The starting design is a 63-residue minibinder that lays two helices against a mostly helical patch of a NADAR family protein from a Chloroflexota bacterium.

Target: METTIYEFQGLYRYLSNFYPLRFPITDEYGISYPTVEHAFQAAKTLDRGRRADISNRKTPSEAKKLGRTLSLRPDWEDVKVELMYGFLTQKFVLNEDLRIKLCATGSAQLIEGNTWGDRFWGICNGTGLNILGECLMAIREGFRYGTTRRRYSREDLRLSK

Starting binder: GKEERAREGERLQEMFPELVDLVNDTQAALEAGDMERAARLNKRFWPLNFEAVRRAIEWKASA

Modelled complex:
């Protein structure tokens, strides 16, 4: 039976973009952010000063609020998925405890379920693209592939004899 | 179809270790105080990340 995680709360809150990061992530200018939400909201602008302002908000909710005031960079819709994937990759590469938890979800479907109508990044009322979940599952598979290969090299030799 | 999706999955898998190395090496440079090296590695990371995701998006669009 395939397991499905339907929302990033409770035991799975570490999958949320709001989750605080022990090791911060960085943008293309080298500015550091305490959560993926901070980084994502800041990336909506090319203005370094405004990015620094967002990076200094104490909470991801404040970062999101400030992000809503930005004039969006003209290419935002063309780059937002790539930016999210890059920030998520850094999150799980640099934060080992979160990486271990992500990998422990095995092959489970990861769905950002929500009630506020986000059908691009998540699923609301059974419909949506779940792009955030797709990014997380792709990153998980990247780690799993490397780990699986390493483990099988020794046991495969034993079994083949 | 299924063959194309398997091929795109392999391409992202092939690029992912290099992304991981760049992230870890950037962090190591920062911890060593080597800000110029950290900046160079970070500048390498983002174009590679964009290429990896663009290839994955094209795979999904073709399926």
């Amino acid at each position: 039976m395939e397991t499905t995680i339907y929302e990033f709360q409770g035991l799975y809150r570490y999958l949320s973009n709001f989750y605080p990061l022990r090791f911060p992530i960085t943008d293309e200018y080298g500015i550091s952010y305490p959560t993926v939400e901070h980084a994502f909201q800041a990336a909506k602008t090319l203005d370094r000063g405004r990015r620094a302002d967002i990076s200094n908000r104490k909470t991801p909710s404040e970062a999101k609020k400030l992000g809503r005031t930005l004039s969006l960079r003209p290419d935002w819709e063309d780059v937002k998925v790539e930016l999210m994937y890059g920030f998520l990759t850094q999150k799980f590469v640099l934060n080992e405890d979160l990486r271990i938890k992500l990998c422990a979800t095995g092959s489970a479907q990861l769905i950002e379920g929500n009630t506020w109508g986000d059908r691009f990044w998540g699923i609301c009322n059974g419909t949506g693209l779940n792009i955030l979940g797709e990014c997380l599952m792709a990153i998980r598979e990247g780690f799993r592939y490397g780990t699986t290969r390493r483990r099988y090299s020794r046991e495969d030799l034993r079994l083949s004899k | 179809g299924k063959e194309e999706r398997a091929r795109e999955g392999e391409r992202l898998q092939e690029m992912f270790p290099e992304l991981v190395d760049l992230v870890n090496d950037t962090q190591a440079a920062l911890e060593a105080g080597d800000m110029e090296r950290a900046a160079r590695l970070n500048k390498r990371f983002w174009p590679l990340n964009f290429e990896a995701v663009r290839r994955a998006i094209e795979w999904k669009a073709s399926a």

Every structure and binding effect described here is computed, and nothing is measured.

On binder helix 1, Phe16 nestles against target Thr89, Ile139, Gly142 and Phe143, while Val20, Val23 and Gln27 cover the area around target Val93 and Leu94. On helix 2, Phe45, Trp46, Asn49, Phe50 and Val53 line the target's stretch from Val79 to Gln90. Each candidate makes one or more swaps in the parent sequence, meaning the best binder so far.

## Candidate 1: positions 23, 54 and 60

What happens with V23S, R54Y and K60H together?

The candidate scores far below the parent sequence and cannot be placed reliably on the target. In the parent, Val23 rests against target Gln90, Val93 and Leu94, while Arg54 and Lys60 on helix 2 form salt bridges with target Glu82 and Glu134. Lost nonpolar contact, lost charge pairing or both could be responsible.

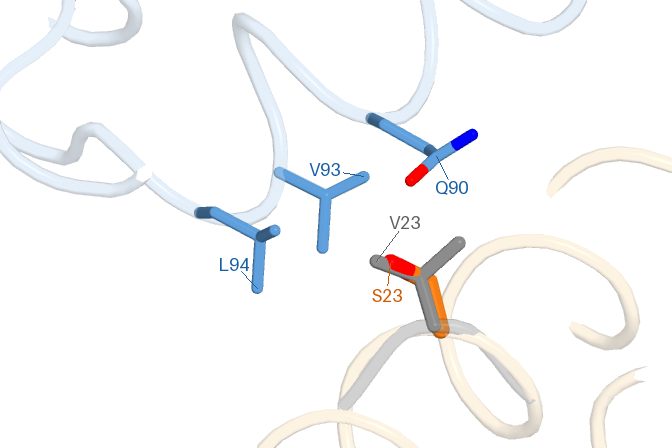
V23S is overlaid on the parent's pose beside target Gln90, Val93 and Leu94, with the old side chain gray, the new one orange and target residues blue. These views use one predicted model apiece and draw its polar contacts as dashes; the text goes by what most predictions agree on, which may be fewer bonds.

## Candidate 2: positions 27, 42 and 46

How does the binder fare with Q27L, N42S and W46M?

By the model, it is far less likely to bind, and its position is uncertain. The parent's Gln27 touches target Leu94, its Asn42 hydrogen-bonds to the backbone of target Asp27, and its Trp46 spans target Asp27, Glu28, Leu83, Gly86 and Phe87. Methionine probably cannot replace that broad ring, although its effect is not isolated.

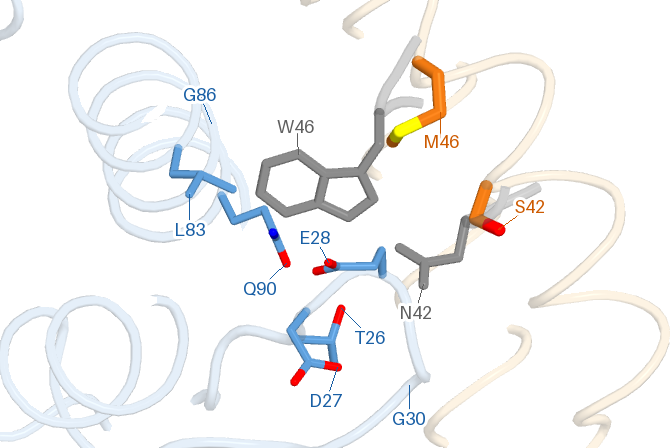
W46M and N42S are overlaid on the parent's pose near target Asp27, Glu28, Leu83 and Gly86.

## Candidate 3: position 19

What does L19E do on its own?

It scores far below the parent sequence. Leu19 on binder helix 1 only grazes target Tyr85, and glutamate finds no lasting partner. The binder shifts, separating its Gln13 from target Tyr145 and breaking the hydrogen bond from its Asn49 to target Gly86. Leucine may support the binder's own helix packing in a way that a charged residue cannot.

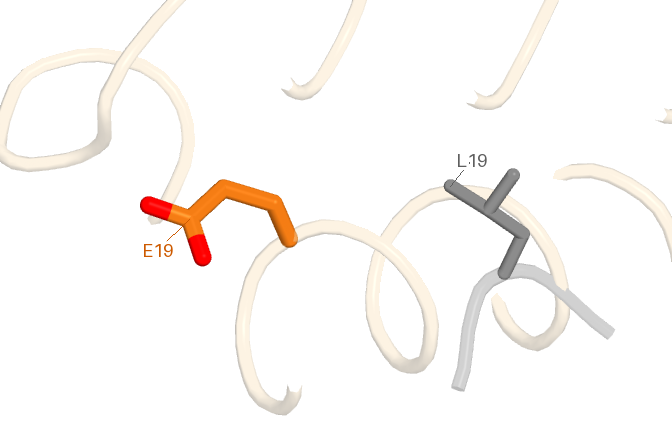
L19E is shown with the old binder laid onto the new pose and no target residue close enough to draw.

## Candidate 4: positions 19, 45 and 46

Where does the combination of L19F, F45S and W46Q land?

It lands far below the parent sequence, with no dependable placement. Besides altering the leucine near target Tyr85, it removes the Phe45 ring from target Gly86 and Gln90, and the Trp46 ring from around target Leu83 and Phe87. Smaller polar groups probably cover this surface poorly, but no single swap can be blamed.

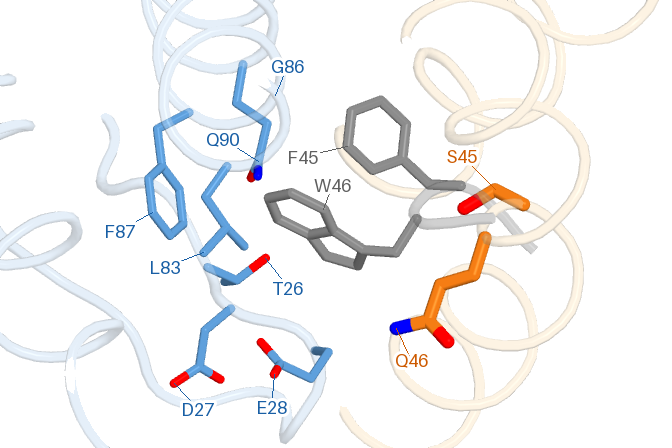
W46Q and F45S are overlaid on the parent's pose near target Leu83, Gly86, Phe87 and Gln90.

## Candidate 5: position 23

How does V23L change the prediction?

Binding becomes far less likely, by the model. Binder Val23 meets target Gln90, Val93 and Leu94, whereas leucine trades Leu94 for Thr89. Binder Gln27 also leaves Leu94, and Arg54 loses its salt bridge to target Glu82. Both side chains are nonpolar, so valine's compact shape seems to matter.

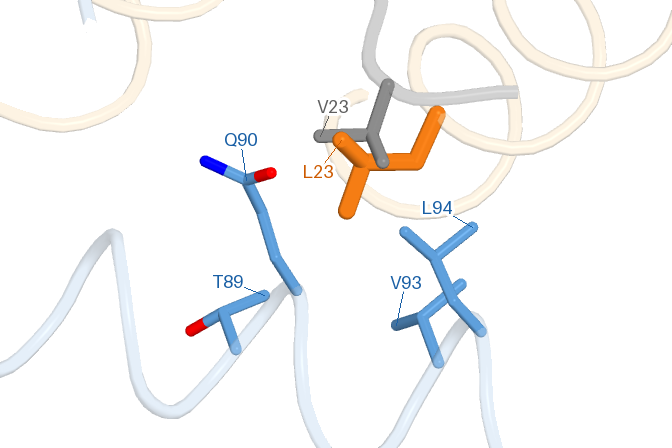
V23L appears beside target Thr89, Gln90, Val93 and Leu94.

## Candidate 6: positions 13, 23 and 24

What if V23L comes with Q13E and N24F?

This candidate scores below the parent sequence. Binder Leu23 again trades target Leu94 for Thr89, and Glu13 keeps target Tyr145 but leaves Glu141, perhaps through charge repulsion. Phe24 leans on target Val93, which asparagine only skims, and Asn42 gains a hydrogen bond to target Thr26. The drop is milder than with V23L alone, suggesting that one or both added swaps partly compensate.

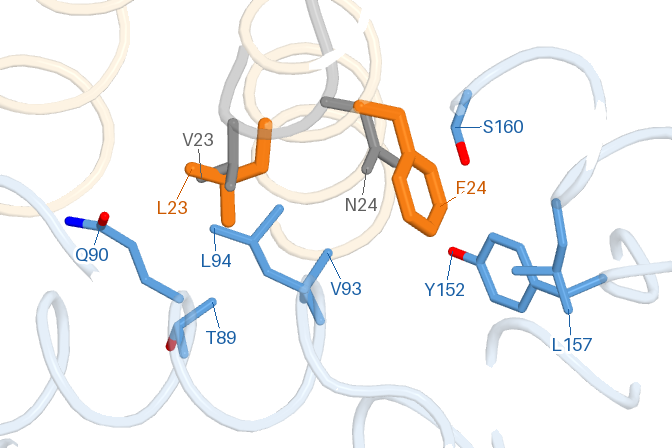
V23L and N24F are shown with target residues including Thr89, Val93, Leu94 and Tyr152.

## Candidate 7: position 25

What is the effect of D25N?

The candidate scores above the parent sequence and replaces it, so D25N carries forward. Neither aspartate nor asparagine at this helix 1 position keeps in touch with the target, and the contacts do not explain the gain. Removing a negative charge might help indirectly.

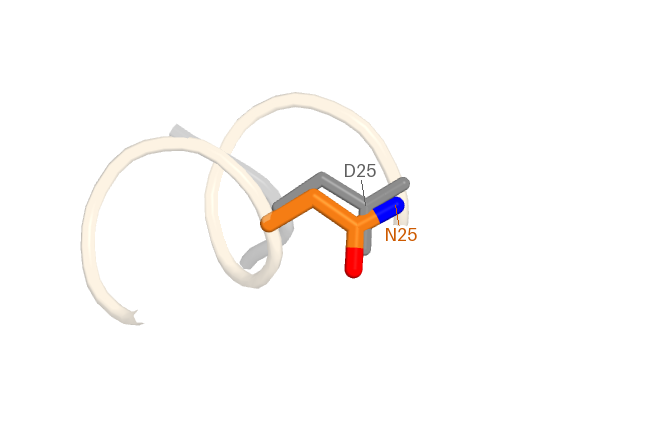
D25N is shown with no target residue near enough to draw.

## Candidate 8: position 42

How does N42T compare with the new parent?

The two score about level, and the parent sequence stays. Binder Asn42 hydrogen-bonds to the backbone of target Asp27, whereas threonine rests against neighboring Glu28. Binder Phe45 also loses touch with target Gln90. The hydrogen bond appears either dispensable or offset by the new contact.

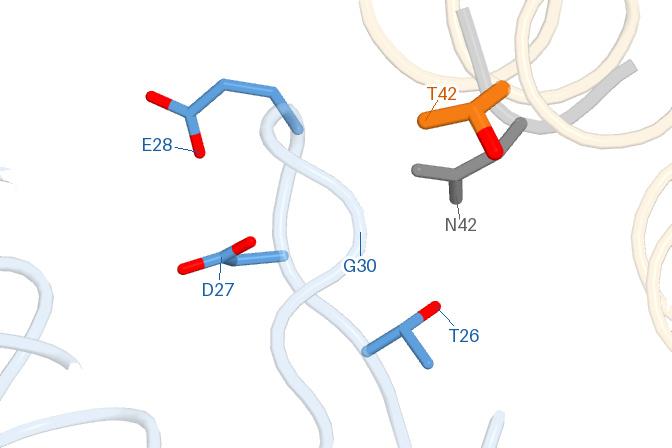
N42T sits beside target Thr26, Asp27, Glu28 and Gly30.

## Candidate 9: positions 24, 50 and 53

What follows from N24F, F50Y and V53N?

The model rates this candidate far less likely to bind. In a shifted pose, binder Phe24 reaches target Val93, Tyr152, Ser153, Arg154 and Leu157, well beyond asparagine's light touch. However, Tyr50 loses phenylalanine's contacts with target Val79 and Leu83, and Asn53 keeps target Tyr85 but leaves Glu82. Making helix 2 more polar may cost more than the added contacts return.

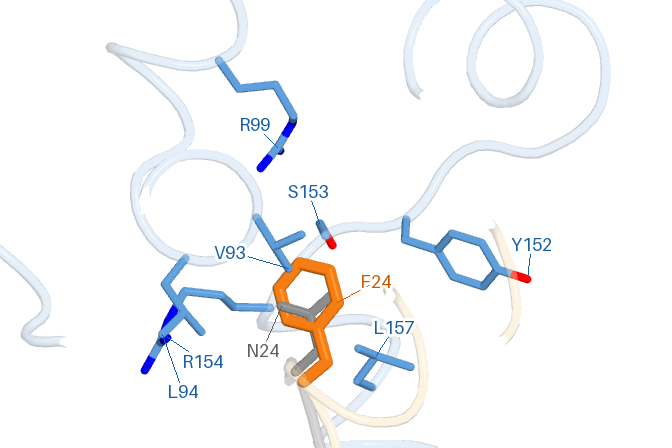
N24F is drawn among target Val93, Tyr152, Ser153, Arg154 and Leu157.

## Candidate 10: positions 10, 16 and 49

How do E10R, F16L and N49E perform together?

They put the candidate far below the parent sequence. Binder position 10 loses a faint contact with target Tyr145. Leu16 keeps target Gly142 but misses Thr89, Ile139 and Phe143. Glu49 retains asparagine's hydrogen bond to the backbone of target Gly86 but loses the one to Glu82. An underfilled nonpolar site and a missing hydrogen bond are both plausible causes.

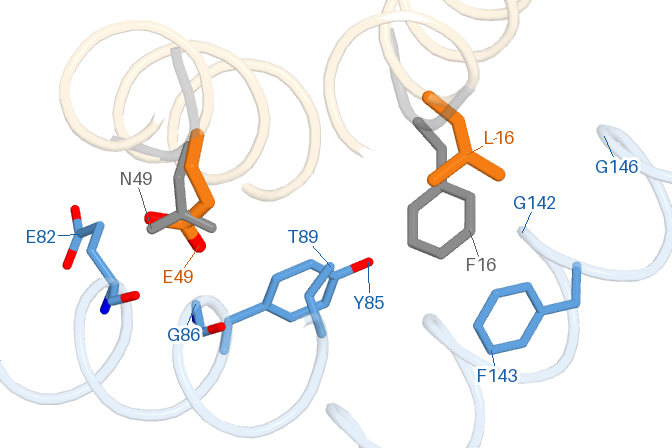
F16L and N49E appear with target Glu82, Tyr85, Gly86, Gly142 and Phe143.

## Candidate 11: positions 10, 23 and 50

What does the model make of E10V, V23S and F50Q?

It finds binding far less likely and settles on no trustworthy arrangement. The parent's Glu10 merely brushes target Tyr145, but its Val23 covers target Val93 and Leu94, and its Phe50 covers target Val79 and Leu83. Polar replacements on both helices probably undermine these nonpolar contacts, though their separate effects are unknown.

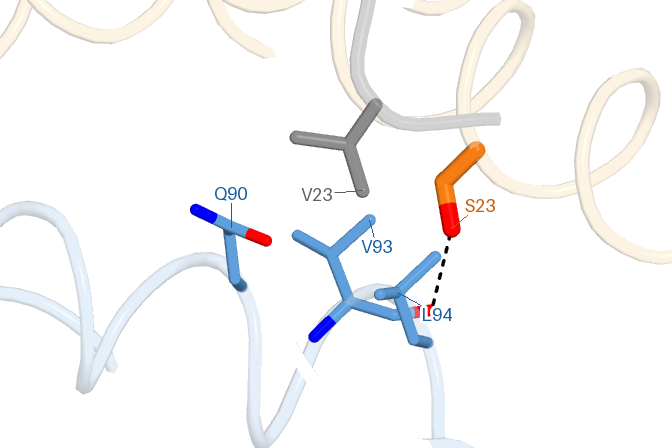
V23S is shown next to target Gln90, Val93 and Leu94.

## Candidate 12: position 49

What happens with N49D alone?

The candidate scores far below the parent sequence, and its placement becomes unreliable. Binder Asn49 hydrogen-bonds to the target backbone at Glu82 and Gly86. Aspartate has nearly the same shape, but its charged side chain cannot donate a hydrogen bond to a backbone carbonyl. That loss, perhaps with repulsion from Glu82, is the likely explanation.

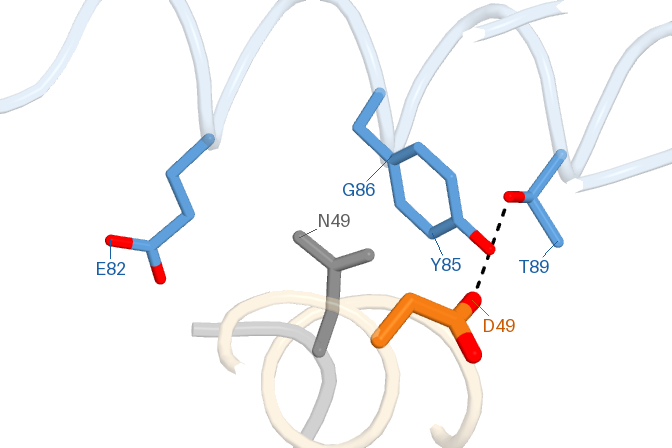
N49D appears alongside target Glu82, Tyr85, Gly86 and Thr89.

## Candidate 13: position 42

Which way does N42Y move the prediction?

It makes binding far less likely, by the model. Binder Tyr42 exchanges the hydrogen bond to target Asp27 for one to Thr26 and lies against Thr26, Glu28 and Gly30. Elsewhere, binder Glu14 and Phe45 part from target Tyr145 and Gln90, respectively. The bulky ring may disturb the wider fit, although the Gln90 contact also disappears with N42T at no evident cost.

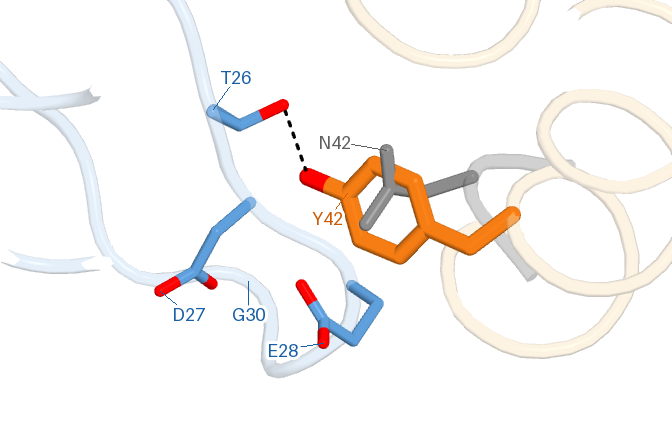
N42Y is drawn beside target Thr26, Asp27, Glu28 and Gly30.

## Candidate 14: positions 17, 47 and 52

What comes of P17D, P47D and A52H?

By the model, the candidate is more likely to bind, and it becomes the parent sequence. None of the replaced residues has a lasting target contact. Now binder Asp17 forms a salt bridge with target Arg149 and a backbone hydrogen bond with Arg150, which also pairs with binder Asp21. On helix 2, His52 lies against target Tyr85 and hydrogen-bonds to it, as suits a polar ring.

Binder Gln13 gains a hydrogen bond to the backbone of target Gly142, while Phe16 leaves target Thr89. Binder Asp47 has no steady target partner, though replacing proline may stabilize helix 2. Any of the swaps could contribute to the gain.

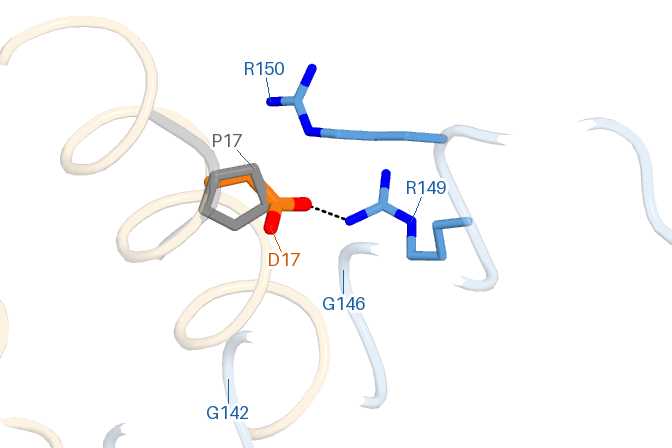
P17D is shown with target Gly142, Gly146, Arg149 and Arg150.

## Candidate 15: position 42

How does N42A fare in this parent?

It scores about the same as the parent sequence and is not kept. Alanine gives up the hydrogen bond to target Asp27, and binder Trp46 loses one to the backbone of target Thr26. As with N42T, the result suggests that asparagine's bond contributes little.

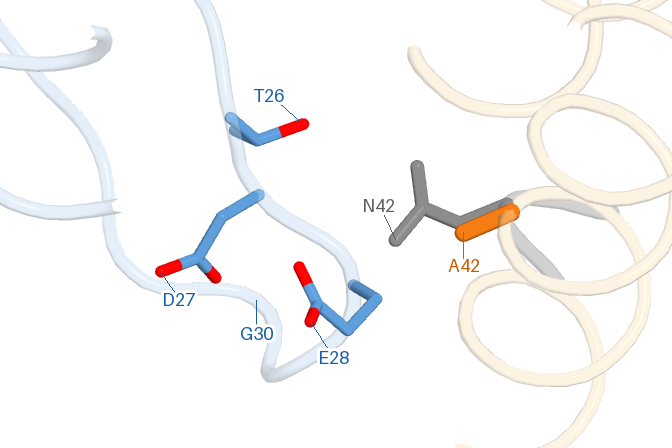
N42A appears near target Thr26, Asp27, Glu28 and Gly30.

## Candidate 16: positions 16, 49 and 50

What is the result of F16D, N49D and F50L?

The candidate falls far below the parent sequence. Binder Asp16 hydrogen-bonds to target Tyr85 but gives up the ring's contacts with Ile139, Gly142 and Phe143, and binder His52 loses its own bond to Tyr85. Asp49 bonds to the target backbone at Gly86 instead of Glu82, and Leu50 misses target Val79 and Leu83. Lost nonpolar coverage probably adds to the harm seen with N49D alone.

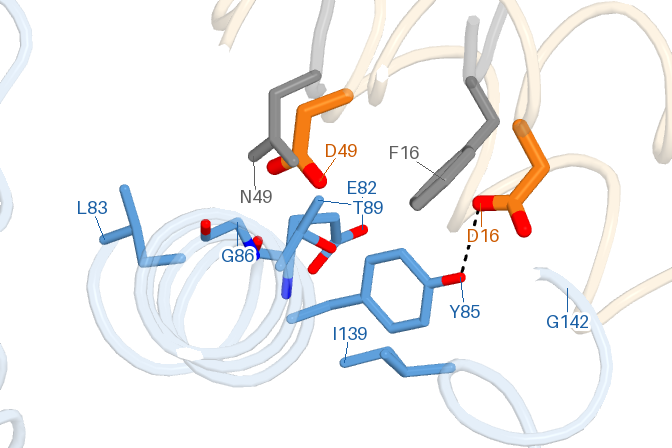
F16D and N49D are drawn with target Glu82, Tyr85, Gly86, Ile139 and Gly142.

## The resulting design

Candidate 14 is the best overall. It carries P17D, D25N, P47D and A52H, scores far above the starting design and has a confidently predicted interface.

Final binder: GKEERAREGERLQEMFDELVDLVNNTQAALEAGDMERAARLNKRFWDLNFEHVRRAIEWKASA

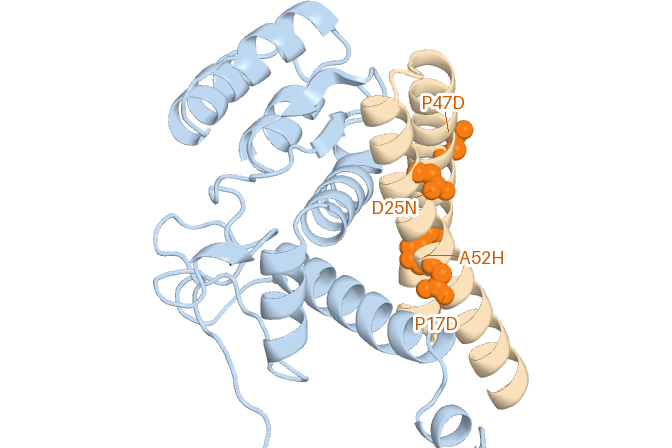
The whole final complex shows the target in pale blue and the binder in pale orange, with side chains that differ from the start as orange spheres.

The predictions favor a binder with aromatic rings at Phe16, Phe45, Trp46 and Phe50, covering the target around Gly142, Gly86 and Leu83, although the evidence for each ring comes from combined swaps. Single swaps support a compact valine at 23, a neutral amide at 49 facing the target backbone, and a nonpolar leucine at 19.

Around that core, the predictions favor Asp17 near target Arg149 and Arg150, His52 against target Tyr85, and Asp47, taken as a set, along with Asn25 off the interface. Binder position 42 accepts asparagine, threonine or alanine. The changes to avoid, by the model, are a bulky tyrosine at 42, leucine at 23, negative charge at 19 or 49, and smaller or more polar replacements for the central rings.